Interviewer: What surface of the target does the nanobody cover?

Designer: The target is a transcriptional regulator from Azospirillum, possibly just one domain of it, and the site spans two helical stretches and nearby loops. Every structure and binding effect here is evaluated by computer, not measured.

Interviewer: The target's sequence is: MKDEALSMAISKAGGVTRLAEALGITTEAVYQWERCPQRRVLAVVAATGGKVKAYQLRPDLYPAPAPRKRRAPLDTPKQQSAQP

The starting nanobody is: QVQLQESGGGLVQAGGSLRLSCKASGITVSKYIMTWYRQAPGKERELVALILLLGNTATVDSVKGRFTISRDNVQNTVYLEMNNLKPEDTAVYYCNAYSDRRNEEYWGQGTQVTVSS

Predicted starting complex, target first:
């Protein structure tokens, strides 16, 4: 089962073959990924031209940017729980 | 014999700029994923920026807009241009060349960057 963010990244990079070429790996290696490997996150981001973000590929490793609130500064900007 | 030689580090005031170079010999930089890592005292080594075989680049969010990786295939050299430096950027910076297909990984010995406030 391939992770949704990884599937999107493959599409935005131009397909499995194009992603593999950009990273200098085999198409078989990409096919075997169920989620983006930790060591490949920023390379995959680069291959998509930044259209898929690190925090989308591996939210367990890269925190999402803080939400942008224009009118409600009373919101607590940080969640303390990193629990799934 | 493969060598990655970093240079361009040093002491700089906050807000200043440095340009790091990674001169490669024994490999062709465009055939490897070239990456700058850094390691601050007491912290794990972290990826800073990379450039892919086809020339796409990425940087981590903490340096986005301040650091730029580039590659000169004629000089066989990778650069990290660092602008608006902050004390938090203080670290040893390492050049890395990686090819999964070749099962090869090479590291430079590092260059110290120190940003004073």
């Amino acid at each position: 089962m391939k992770d949704e963010a990884l599937s999107m990244a493959i599409s935005k990079a131009g397909g499995v073959t194009r992603l593999a070429e950009a990273l200098g790996i085999t198409t078989e290696a990409v096919y075997q990924w169920e989620r983006c490997p930790q060591r490949r996150v920023l390379a995959v981001v680069a291959a998509t031209g930044g259209k898929v973000k690190a925090y989308q590929l591996r939210p367990d490793l890269y925190p999402a940017p803080a939400p942008r609130k224009r009118r409600a500064p009373l919101d607590t900007p940080k969640q303390q729980s990193a629990q799934p | 014999q493969v060598q990655l030689q970093e240079s361009g580090g040093g002491l700089v005031q906050a807000g200043g700029s440095l340009r790091l170079s990674c001169k490669a010999s024994g490999i062709t930089v465009s055939k490897y994923i070239m990456t700058w890592y850094r390691q601050a005292p007491g912290k794990e080594r972290e990826l800073v920026a990379l450039i892919l075989l086809l020339g796409n680049t990425a940087t981590v969010d903490s340096v986005k807009g301040r650091f730029t990786i580039s590659r000169d295939n004629v000089q066989n050299t990778v650069y990290l241009e660092m602008n608006n430096l902050k004390p938090e950027d203080t670290a040893v910076y390492y050049c890395n060349a990686y090819s999964d297909r070749r099962n090869e990984e090479y590291w430079g010995q590092g260059t110290q960057v120190t940003v004073s406030s």

Numbering runs sequentially along each chain, with no antibody scheme. What happens with N56F, in the binder's CDR2?

Designer: The modelled interaction gets weaker than the baseline, our best design so far. A small amide becomes an aromatic ring, but neither version docks convincingly, so contacts can't explain the loss.

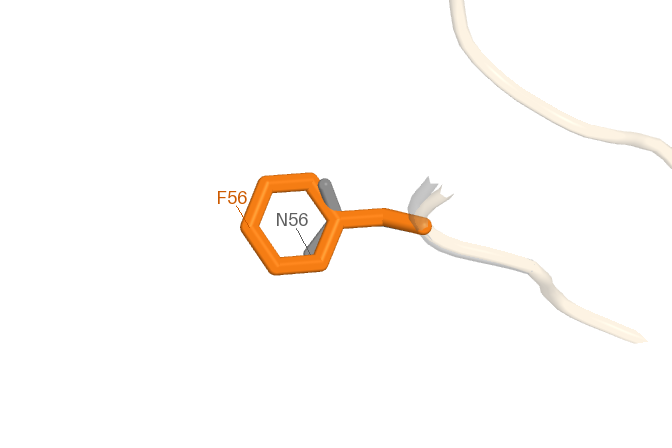
N56F has no target residue near enough to draw; close-ups show old side chains in gray, new ones in orange and target residues in blue. Here and below, any dashes link polar atoms that lie close in one sampled model; the text follows the consensus of the predictions, so the two can differ.

Interviewer: And Y98F, in CDR3?

Designer: The modelled interaction is essentially unchanged. This replacement removes only a hydroxyl, and the binder's placement remains uncertain.

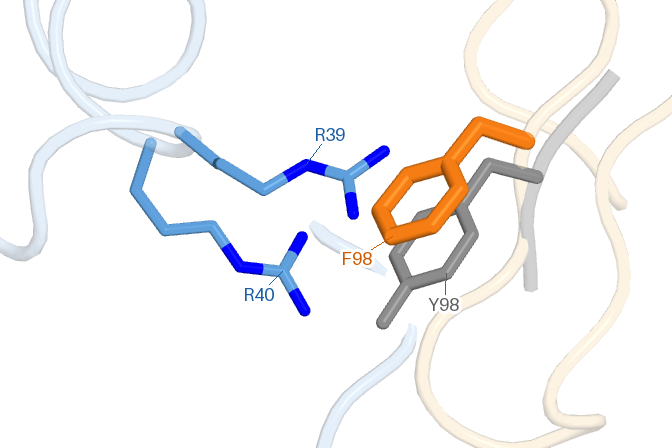
Y98F with target Arg39 and Arg40.

Interviewer: What about L52M, in CDR2?

Designer: That weakens the modelled interaction. Methionine is hydrophobic like leucine, but unbranched and more flexible. Without a reliable pose for either, I can't point to a lost contact.

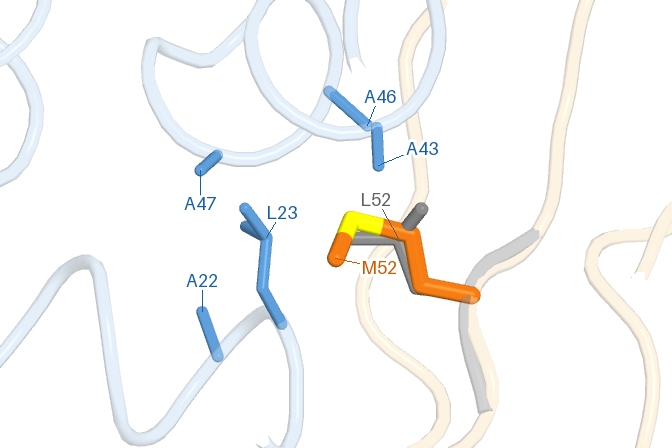
L52M with target Ala22, Leu23, Ala43, Ala46 and Ala47.

Interviewer: How does T57V, in the same loop, fare?

Designer: The modelled interaction holds level. With a methyl in place of the hydroxyl, this candidate can be placed, but Val57 only grazes the target's Ala46. We keep threonine.

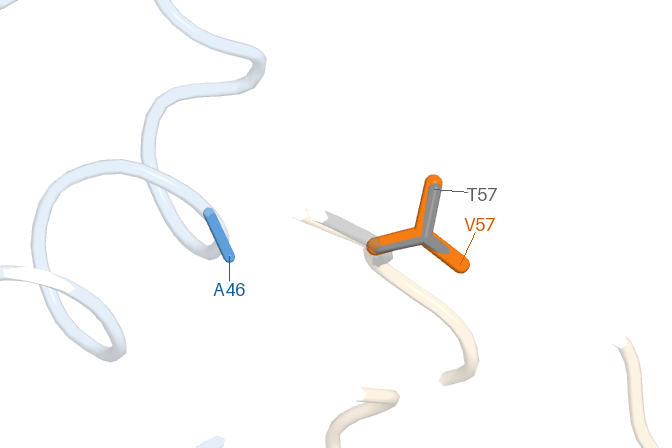
T57V with target Ala46.

Interviewer: What does R101K do in CDR3?

Designer: The modelled interaction gets stronger, making this the new baseline. Where the arginine version had no dependable pose, Lys101 rests against the target's Gly24 and Ile25. Both are positively charged, so perhaps lysine's slimmer tip fits that loop more easily.

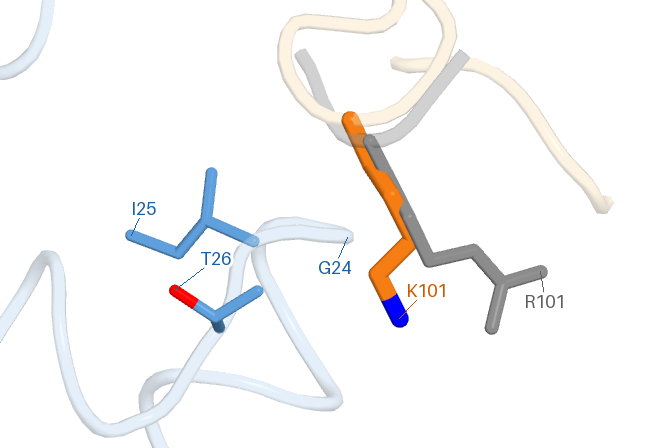
R101K with target Gly24, Ile25 and Thr26.

Interviewer: And L52A, in CDR2?

Designer: Here the modelled interaction weakens. In the baseline, Leu52 nestles among the target's Ala22, Ala43, Ala46 and Ala47; with alanine, the binder has no clear placement. Since methionine also lost ground, this nonpolar patch probably favors leucine's shape as well as its bulk.

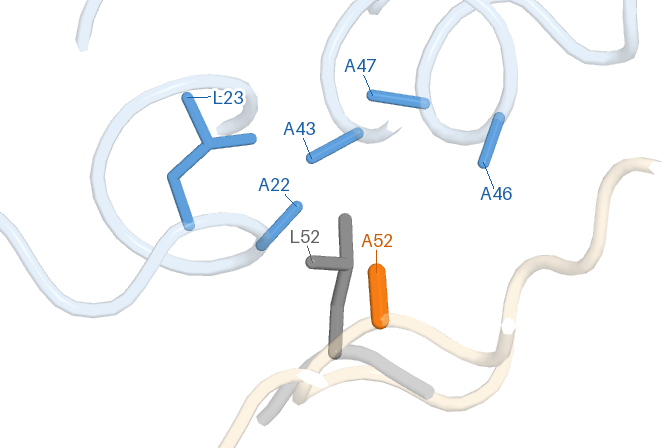
L52A with target Ala22, Leu23, Ala43, Ala46 and Ala47.

Interviewer: What about L53V, next door?

Designer: It gives a weaker modelled interaction. Leu53 makes a backbone-to-backbone hydrogen bond with the target's Ala22 and lies against Gly24, whereas valine leaves the pose uncertain. The shorter side chain may support that arrangement less well.

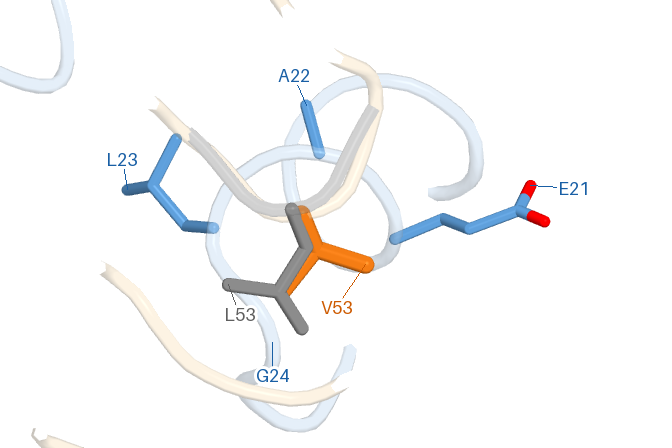
L53V with target Glu21, Ala22, Leu23 and Gly24.

Interviewer: How does I33K, in CDR1, turn out?

Designer: The modelled interaction gets weaker. Ile33 makes a hydrophobic contact with the target's Leu23, and the lysine candidate no longer docks reliably. A positive charge probably sits poorly against leucine, especially with the target's Arg39 and Arg40 nearby.

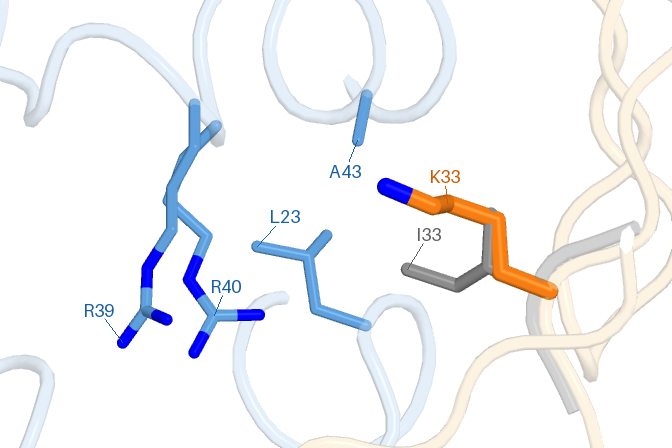
I33K with target Leu23, Arg39, Arg40 and Ala43.

Interviewer: What comes of L54Y, in CDR2?

Designer: The modelled interaction stays about the same. Leu54 touches the target's Glu21 and Ala22. Tyrosine keeps both, reaches Arg18 and hydrogen-bonds to Glu21, yet these extra contacts bring no clear benefit.

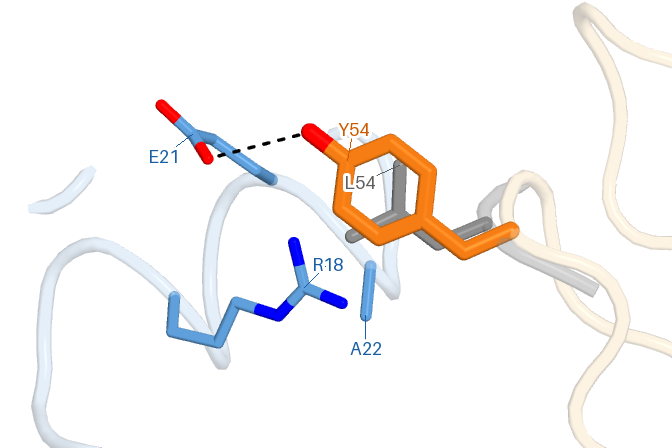
L54Y with target Arg18, Glu21 and Ala22.

Interviewer: And L54T?

Designer: Again the modelled interaction hardly moves. The smaller threonine gives up the target's Glu21 and touches only Ala22. This position seems tolerant of both size and polarity, and leucine stays.

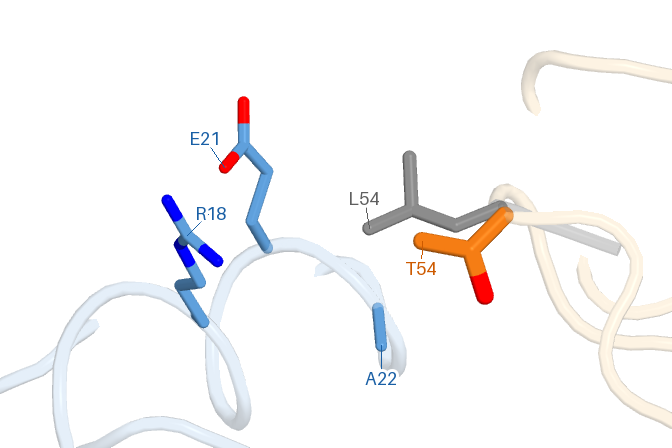
L54T with target Arg18, Glu21 and Ala22.

Interviewer: What does D100Y do in CDR3?

Designer: It leaves the modelled interaction roughly level. Asp100 touches the target's Ile25 and forms a salt bridge with Arg40. Tyrosine loses the bridge but lies against Ile25 and Ala29 as the binder shifts. New packing may offset the lost charge pair; the baseline keeps aspartate.

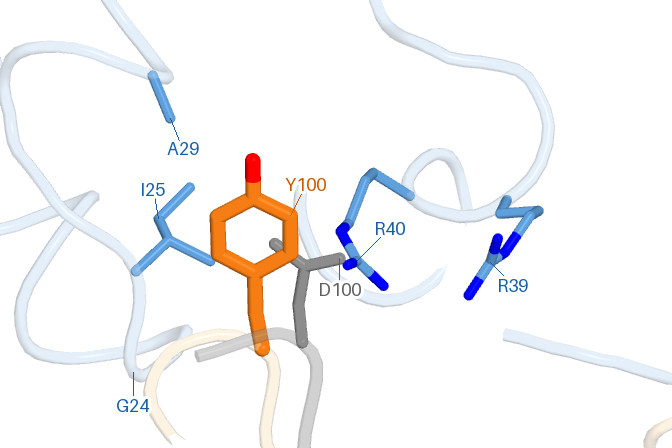
D100Y with target Gly24, Ile25, Ala29, Arg39 and Arg40.

Interviewer: What about Y98F now that Lys101 is present?

Designer: There is still no real change in the modelled interaction. Tyr98 only brushes the target's Arg39 and Arg40, and phenylalanine brushes just Arg40. The hydroxyl apparently contributes little.

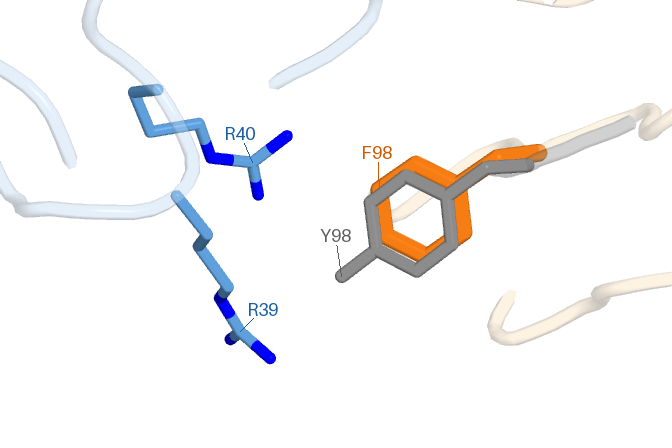
Y98F with target Arg39 and Arg40.

Interviewer: How do N56Q in CDR2 and Y98E in CDR3 fare together?

Designer: The modelled interaction gets much stronger, and both enter the baseline. Where tyrosine made glancing contact, Glu98 forms salt bridges with the target's Arg39 and Arg40. Gln56 keeps asparagine's packing against Ala46 and Ala47 but loses its hydrogen bond to the Ala46 backbone. The binder's Leu53 also gains packing against Ala22. Charge pairing is a plausible reason for the gain, but neither replacement appears alone, so neither can take the credit.

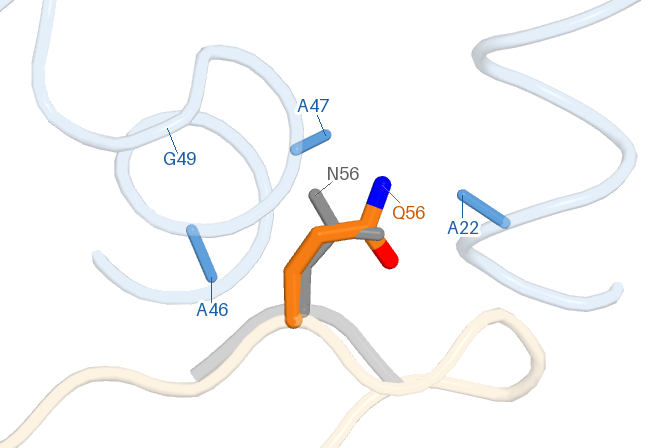
N56Q with target Ala22, Ala46, Ala47 and Gly49.

Interviewer: And S99N, in CDR3?

Designer: A stronger modelled interaction results, so it joins the baseline. Asparagine, like serine, only skims the target's Gly24, but its neighbours change. The binder's Asp100 gains a backbone-to-backbone hydrogen bond with Gly24 and loses contact with Ile25, while Glu98 loses its bridge to Arg40. I'd infer an indirect effect through the loop's shape.

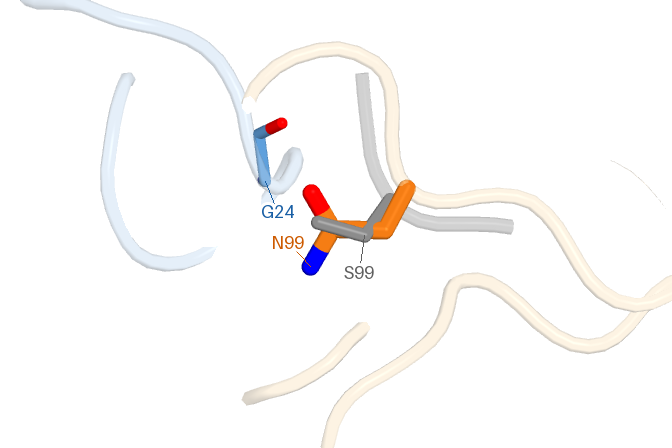
S99N with target Gly24.

Interviewer: What happens with I33P in CDR1 plus E98W in CDR3?

Designer: The modelled interaction becomes far weaker. Pro33 still touches the target's Leu23, as isoleucine did. Trp98 lies against Leu23 and Arg40, but glutamate's salt bridge to Arg39 is gone. The pose shifts, with the binder's Leu54 leaving Glu21 and Asp100 regaining Ile25. The lost charge, tryptophan's bulk or proline's backbone constraint could each contribute; this candidate can't separate them.

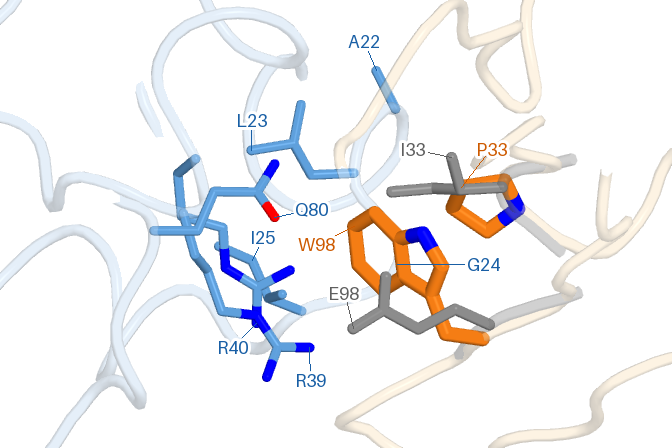
E98W and I33P with target residues including Leu23, Arg39 and Arg40.

Interviewer: And L53I, in CDR2?

Designer: The modelled interaction is about as strong as before, so leucine remains. Isoleucine keeps the backbone hydrogen bond and packing with the target's Ala22, losing only Gly24. It branches near the backbone as valine does, so valine's drop may reflect its smaller size, though the baselines differ.

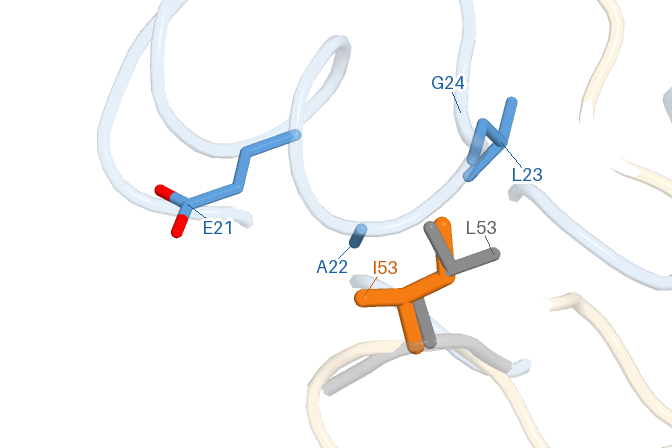
L53I with target Glu21, Ala22, Leu23 and Gly24.

Interviewer: Which design comes out best overall?

Designer: The one carrying N56Q, Y98E, S99N and R101K. Its modelled interaction is far stronger than the starting nanobody's, and its interface is predicted with confidence. Its sequence is: QVQLQESGGGLVQAGGSLRLSCKASGITVSKYIMTWYRQAPGKERELVALILLLGQTATVDSVKGRFTISRDNVQNTVYLEMNNLKPEDTAVYYCNAENDKRNEEYWGQGTQVTVSS

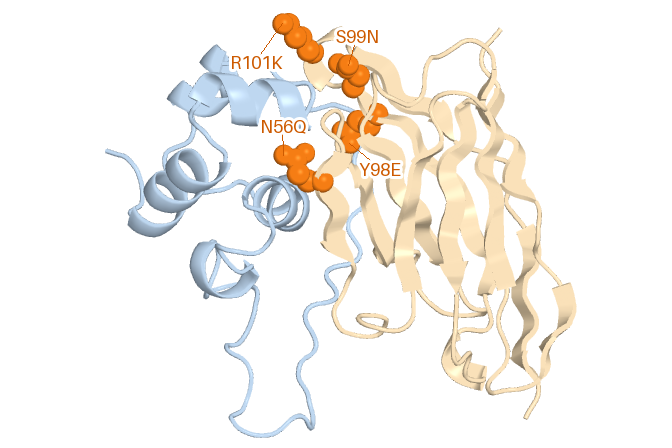
The final complex, with the target in pale blue, the binder in pale orange and side chains that differ from the start as orange spheres.

Interviewer: What does this target want from a binder?

Designer: The predictions favor a hydrophobic centre. The binder's Leu52 covers the target's Ala22, Leu23, Ala43, Ala46 and Ala47, with Ile33 against Leu23 and leucine or isoleucine at binder position 53, whose backbone bonds to Ala22. The binder's Gln56 packs alongside, and its Leu47, Leu50 and Ala58 cover the target's Leu42.

In CDR3, the favored design has acidic residues facing arginines: Glu98 pairs with the target's Arg39, and Asp100 with Arg39 and Arg40, although tyrosine was tolerated at 100 on an earlier baseline. Asn99 and Lys101 are preferred, with the backbones of Asp100 and Lys101 bonding to the target's Gly24.

Binder position 54 looks permissive. The predictions argue against alanine or methionine at 52, valine at 53, lysine at 33, phenylalanine at 56, and Pro33 combined with Trp98.